Client: The target is peptidase C26 from Chloroflexota: MRPLIGIPCHAGVGAESDRPIFYNNIAYIRAVEAAGGVPILIPILDDLAGLQTLLPRLDGLLLSGGIDLHPRHYNEEPHPMLGKTNPQLDDLELELVRWVVRENLPTIGICRGMQMLNVALGGSLYQDLEAQYPQSLKHPNWELPRNQIVHRINVQEESRMATILGKYDLGVNSLHHQAVKEPGSGVIISGRAEDGVAELLEIPDHRFMLAAQCHPEEIWNDEPAWKNLFGAFIEECSQPVVKQLHAMDTVLEVSARTA

The starting nanobody is: EVQLVESGGGQVETGGSLRLSCQASGSTFSKSNMAWFRQRPGKEREFVATISSKSRFITYGSSVKGRFTISRDNAKSTVYLQMNSLKPEDTAVYYCYAFSPRGESWGQGTQVTVSS

Backbone model:
Amino acid sequence: MRPLIGIPCHAGVGAESDRPIFYNNIAYIRAVEAAGGVPILIPILDDLAGLQTLLPRLDGLLLSGGIDLHPRHYNEEPHPMLGKTNPQLDDLELELVRWVVRENLPTIGICRGMQMLNVALGGSLYQDLEAQYPQSLKHPNWELPRNQIVHRINVQEESRMATILGKYDLGVNSLHHQAVKEPGSGVIISGRAEDGVAELLEIPDHRFMLAAQCHPEEIWNDEPAWKNLFGAFIEECSQPVVKQLHAMDTVLEVSARTA
Amino acid sequence: EVQLVESGGGQVETGGSLRLSCQASGSTFSKSNMAWFRQRPGKEREFVATISSKSRFITYGSSVKGRFTISRDNAKSTVYLQMNSLKPEDTAVYYCYAFSPRGESWGQGTQVTVSS
Repeated sequence: MRPLIGIPCHAGVGAESDRPIFYNNIAYIRAVEAAGGVPILIPILDDLAGLQTLLPRLDGLLLSGGIDLHPRHYNEEPHPMLGKTNPQLDDLELELVRWVVRENLPTIGICRGMQMLNVALGGSLYQDLEAQYPQSLKHPNWELPRNQIVHRINVQEESRMATILGKYDLGVNSLHHQAVKEPGSGVIISGRAEDGVAELLEIPDHRFMLAAQCHPEEIWNDEPAWKNLFGAFIEECSQPVVKQLHAMDTVLEVSARTA
Repeated sequence: EVQLVESGGGQVETGGSLRLSCQASGSTFSKSNMAWFRQRPGKEREFVATISSKSRFITYGSSVKGRFTISRDNAKSTVYLQMNSLKPEDTAVYYCYAFSPRGESWGQGTQVTVSS
């Protein structure tokens, strides 16, 4: 049976009606389907207790790109360049991370999703790279096609990400103005851009928890290394769940108390 | 929330120059990245130039690099496009575009016509 992959929604408005909607981009759906998974969107619930019904039915989680995380989750005041935030989305995704850590459920994070995994584990973010990181390359390229390659990343040789991607250097798209600053507990930065900005992360003590700051869902069709990432993720989601009751549970409990 | 009004378009001979201006209204210009796009007759809208909110990053489309210069004046909430060595292929409606993590906005466009 094909694994069921949960993908949290974002909030928005209908194109013609201004009515509130929940949605996510088609590219995430297509990437999961092409790799052999069944995607399902998770709405931003008013009552998170409803996740108790949903979560046991998932075989994996994909945390997508999106708007900024609120800096209160890493004990900072908002920077003037902070973009839009959504407290309900932050609460939903933090609860989802707590659950996938506790249940040892395979997880992939993309862009915001990478940042969310880091913050949930006690790390922090640069709130705006242009203002806060003088040596940064141009990372927000929202004026260009989403699949345009704009810079390169180096992948750490002994990382799980290197094994999966099969490369130590590759070109990526870039559609973000925030980035990981301090890694969370148990987080390994397994890839960096030429300017030192964190671009890949992994949590080695977890069954499968990997993330990319770029948007693999927009470029996997042209770069086989990203097909390998989605393939490895779905293959892991097809295996029985193995709970982890060790150090990761302790890290999650600390992050939850500070949130 | 940002409203953009382009000006400075018109007709010019091949080899000539024009300077486009884009006046922004609203409170967030200094936090926005600014760009110019154009739509040539019978073509899809294409990227021309971008300048980041702090002017750290400036990028040009390959067809205009070396001939066009984007700049901004945050005190006047204005972005400019200096167009030199104009060619008939530069004939298009030019659009100002503002974008940031908080949203995006388009201007109404201004016509540039380059005669042979």

Consultant: Every structure and effect on binding here comes from computation, not experiment.

Client: What does F99W do in the binder's CDR3?

Consultant: Phe99 rests against the target's Trp142 and Glu143. The design ranks about the same, so phenylalanine stays. Tryptophan keeps the Trp142 contact but loses Glu143, apparently gaining nothing from its larger ring.

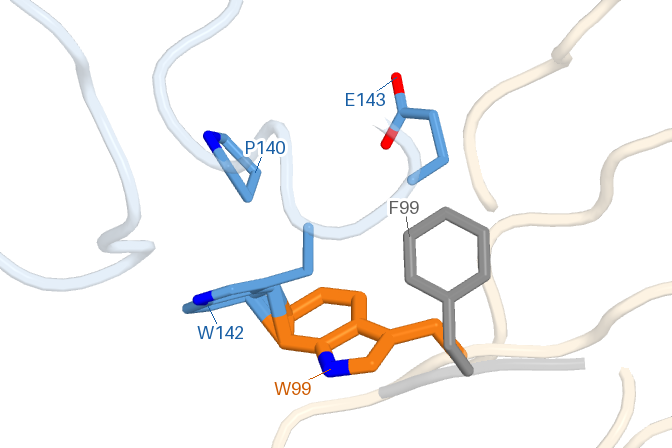
F99W, with the old side chain gray, the new one orange, and target residues Pro140, Trp142 and Glu143 blue. Here and below, any dashes link polar atoms that lie close in one sampled model; the text goes by what most predictions agree on, which may be fewer bonds.

Client: And S53R, in CDR2?

Consultant: Ser53 only grazes the target's Met81 and Glu130. This design ranks better and becomes the running best. Arginine lies against both and forms salt bridges with target Asp128 and Glu130. Pairing with those acids probably outweighs the hydrogen bonds lost by binder Lys31 and Lys54.

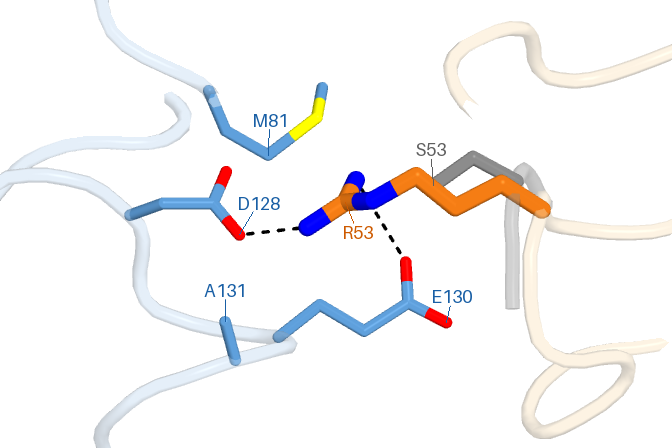
S53R beside target Met81, Asp128, Glu130 and Ala131.

Client: What about P101Q with R102Y, in CDR3?

Consultant: Pro101 touches target Trp142 and His177, while Arg102 touches target Gly83 and hydrogen-bonds to the Leu82 backbone. The pair is computed to be favorable, and both carry forward. Gln101 keeps proline's contacts, adds Gly83, and hydrogen-bonds to the target's His177 and Met81 backbone. Tyr102 lies along Met81 to Gly83, bonding to the Met81 and Leu82 backbones. Fuller engagement of this target loop may explain the gain, though neither change can be credited alone.

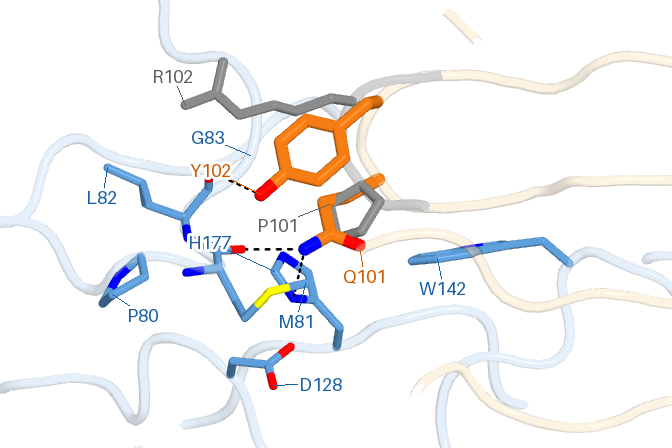
P101Q and R102Y with target Pro80 to Gly83, Trp142 and His177.

Client: How does F99W fare on this background?

Consultant: Phe99 still meets target Trp142 and Glu143. Now the design ranks far worse and is dropped. It cannot be placed reliably on the target, so no contacts explain the result. Perhaps the revised interface leaves less room for tryptophan than the original did.

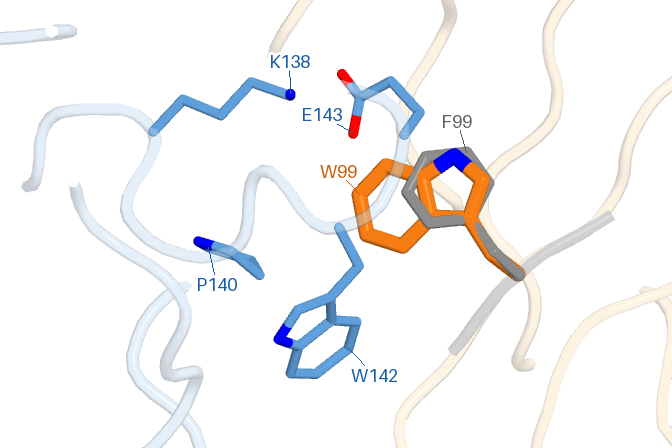
F99W near target Lys138, Pro140, Trp142 and Glu143.

Client: What happens with N33Y, in CDR1?

Consultant: Asn33 brushes target Glu130 and Trp142. The variant is expected to be a weaker binder, so asparagine stays. Tyrosine reaches target Lys138, Pro140 and Trp142, but the binder's framework residues Phe37 and Phe47 lose target Glu143. The bulky ring may win its contacts at the framework's expense.

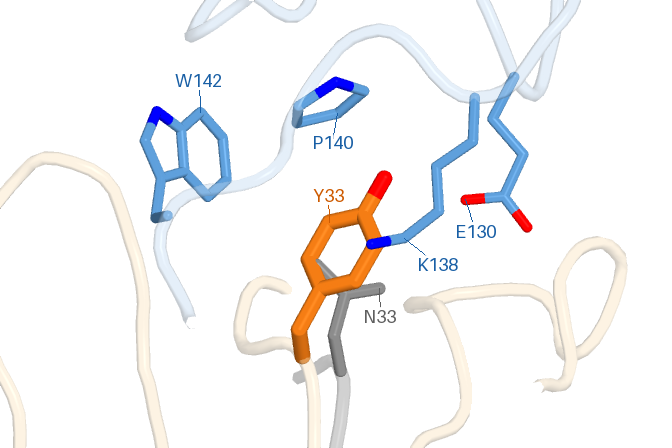
N33Y among target Glu130, Lys138, Pro140 and Trp142.

Client: And F57L, in CDR2?

Consultant: Phe57 sits against target Glu130, Leu137 and Lys138. Leucine ranks better and joins the running best. It touches only Lys138, and binder Arg56 loses contact with target Glu130 and a bond to Tyr133, but binder Thr50 gains a hydrogen bond to target Glu143. A smaller side chain may let this face settle more comfortably.

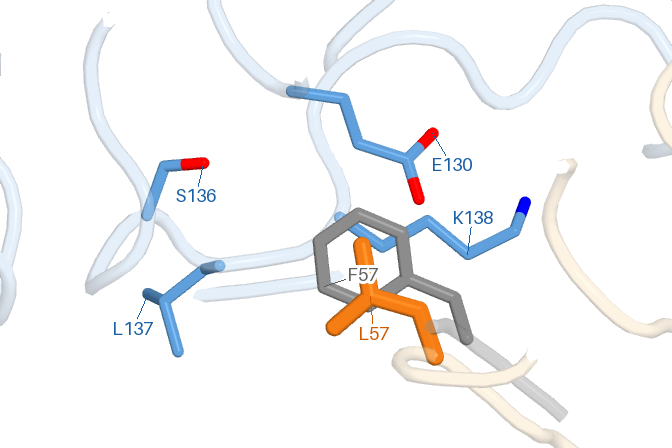
F57L beside target Glu130, Ser136, Leu137 and Lys138.

Client: With Leu57 in place, what does F99W do?

Consultant: Phe99 has the same target partners, Trp142 and Glu143. The change is computed to be strongly unfavorable and is discarded. No dependable complex emerges, suggesting that the smaller residue at 57 does not restore tolerance for tryptophan.

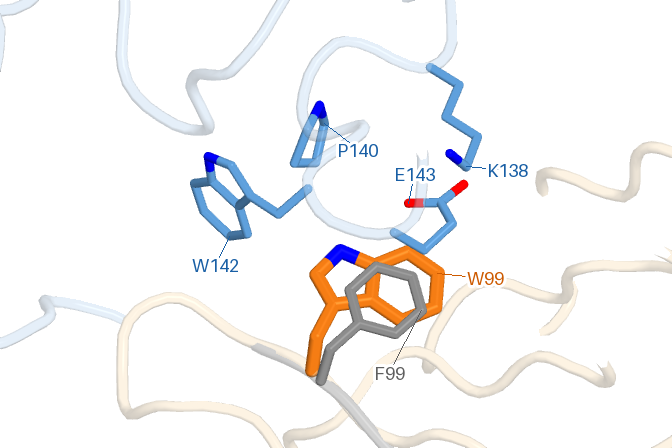
F99W with target Lys138, Pro140, Trp142 and Glu143.

Client: What about L57F together with S100D, in CDR3?

Consultant: Leu57 contacts target Lys138, and Ser100 skims target Trp142. The design ranks worse, leaving the running best unchanged. Phe57 regains its earlier contacts and Asp100 still only skims Trp142, but the binder shifts, pulling its Phe37 and Phe47 off target Glu143, and Phe47 off Leu144. That loss may be the cost, though this design cannot apportion it between the changes.

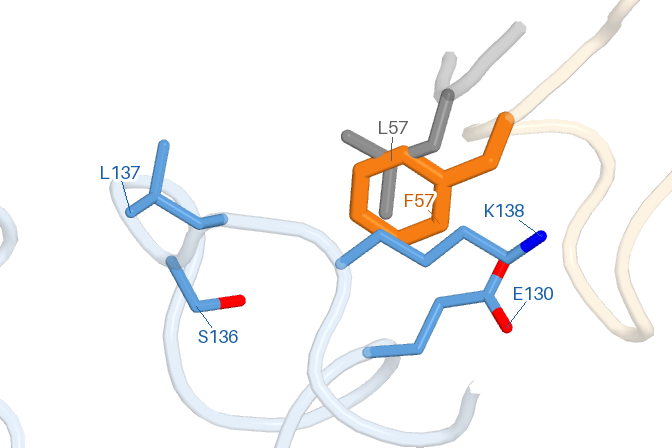
L57F near target Glu130, Ser136, Leu137 and Lys138.

Client: And N33D with S100D?

Consultant: Asn33 has marginal contact with target Glu130, as Ser100 does with target Trp142. This is expected to be a much weaker binder, and neither change is kept. Its placement is too uncertain for reading contacts, but adding negative charges near an acidic surface is plausibly repulsive.

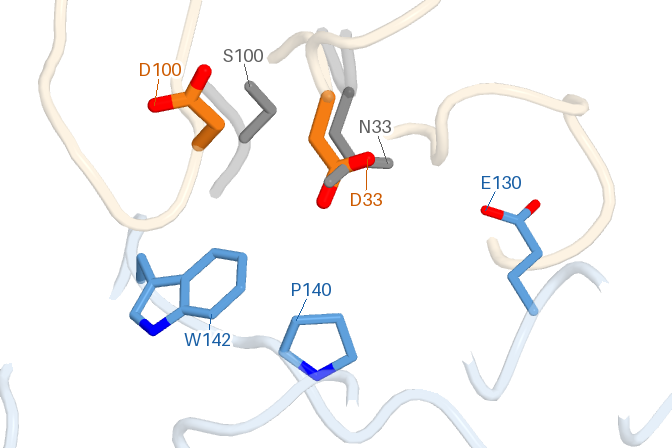
N33D and S100D with target Glu130, Pro140 and Trp142.

Client: How does S100Y do?

Consultant: Ser100 sits just at the edge of target Trp142. Tyrosine ranks far worse and is dropped. No trustworthy arrangement is predicted, so I can only infer that a large ring disturbs CDR3 between the binder's contacting residues Phe99 and Gln101.

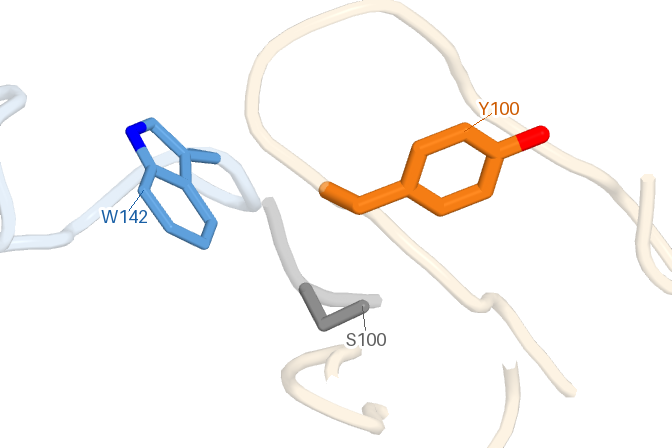
S100Y beside target Trp142.

Client: What about F99N with Y102D?

Consultant: Phe99 leans on target Trp142 and Glu143. Tyr102 covers target Met81 to Gly83 and hydrogen-bonds to the backbone from Pro80 to Leu82. The pair is computed to be highly unfavorable, so both rings stay. No convincing binding mode remains. Losing aromatic surface is a likely cause, and the added charge may contribute, but the changes cannot be separated.

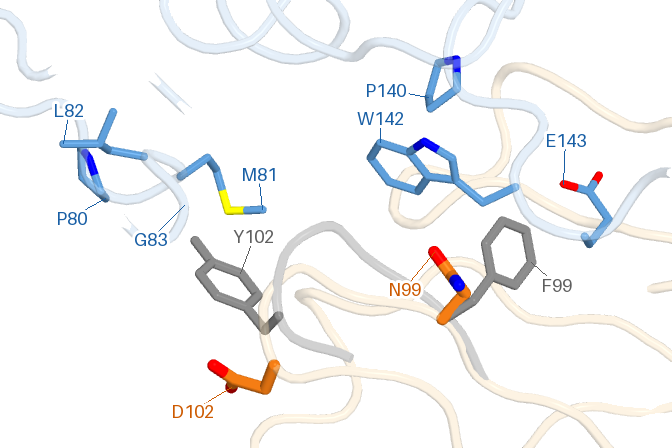
F99N and Y102D, laid onto the earlier design's pose, with target Pro80 to Gly83, Trp142 and Glu143.

Client: And K54R, in CDR2?

Consultant: Lys54 scarcely reaches target Glu130 and Ala131. The ranking is essentially unchanged, and lysine stays. Arginine merely brushes Glu130, consistent with a peripheral position where either positive side chain serves.

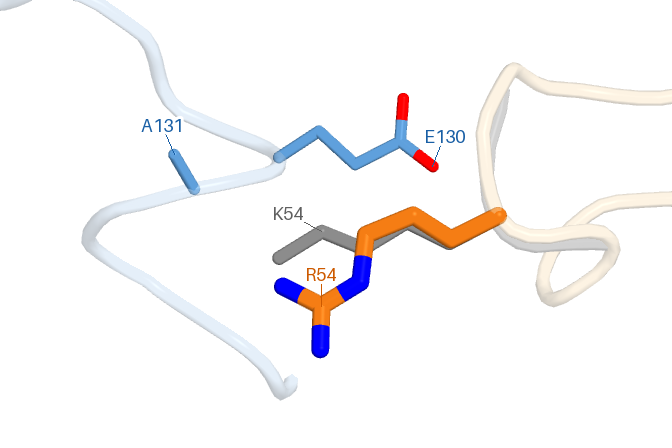
K54R near target Glu130 and Ala131.

Client: What does S100D do alone?

Consultant: Ser100 has only its light contact with target Trp142. The design ranks far worse and is set aside. Aspartate makes no closer contact, while binder Arg53 loses its salt bridge to target Glu130 and binder Lys31 leaves target Met81. Despite some gains elsewhere, the charge may unsettle the interface. Every design containing Asp100 ranks worse.

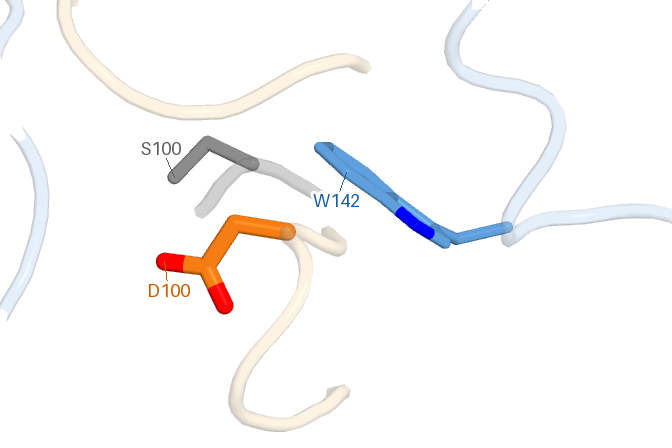
S100D beside target Trp142.

Client: How about R56L, in CDR2?

Consultant: Arg56 lies against target Pro134 and hydrogen-bonds to its backbone, and to both backbone and side chain of target Ser136. A much weaker binder is expected, so arginine stays. The complex cannot be modelled with confidence, but leucine's side chain can make none of those bonds, which probably removes an anchor.

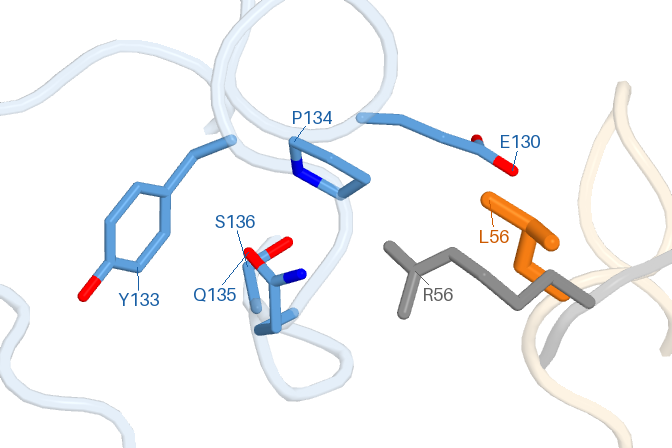
R56L, laid onto the earlier design's pose, with target Glu130 and Tyr133 to Ser136.

Client: And its neighbor, S55E?

Consultant: Ser55 has no consistent contact with the target. The design ranks about level, and serine stays. Glutamate just grazes target Glu130, which binder Lys54 now rests against. Position 55 probably lies far enough out to tolerate the charge.

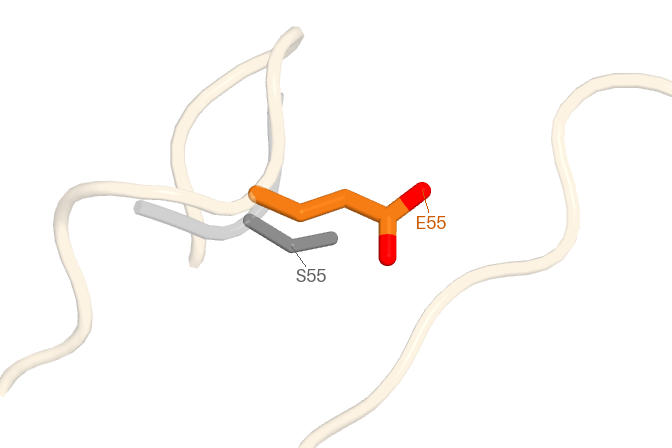
S55E, with no target residue close enough to be drawn.

Client: Which design is best overall?

Consultant: The one carrying S53R, F57L, P101Q and R102Y. It ranks far better than the start, with moderate confidence in its predicted interface: EVQLVESGGGQVETGGSLRLSCQASGSTFSKSNMAWFRQRPGKEREFVATISRKSRLITYGSSVKGRFTISRDNAKSTVYLQMNSLKPEDTAVYYCYAFSQYGESWGQGTQVTVSS

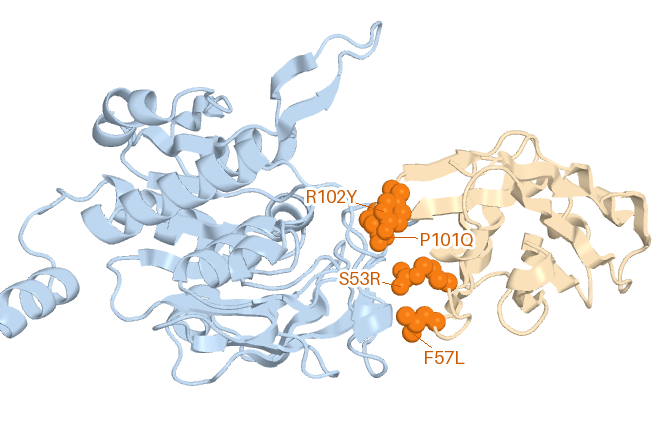
The final complex, with the target pale blue, the binder pale orange and the changed side chains as orange spheres.

Client: So what does this target want from a binder?

Consultant: In CDR2, the predictions favor arginine at 53 to pair with target Asp128 and Glu130, arginine at 56 to hydrogen-bond with target Pro134 and Ser136, and leucine over phenylalanine at 57 against target Lys138. In CDR3, they favor phenylalanine at 99 against target Trp142, and the combination of polar Gln101 and aromatic Tyr102 for the target's His177 and Met81 loop. The binder's Phe37, Phe47 and Thr50 are best left in contact with target Glu143.

They disfavor tyrosine at binder position 33, tyrosine or aspartate at 100, leucine at 56, tryptophan at 99 in the improved interface, and removing the rings at 99 and 102 together. Positions 54 and 55 tolerate the changes tried, but light contact does not guarantee such freedom: position 100 appears to need a small, neutral side chain.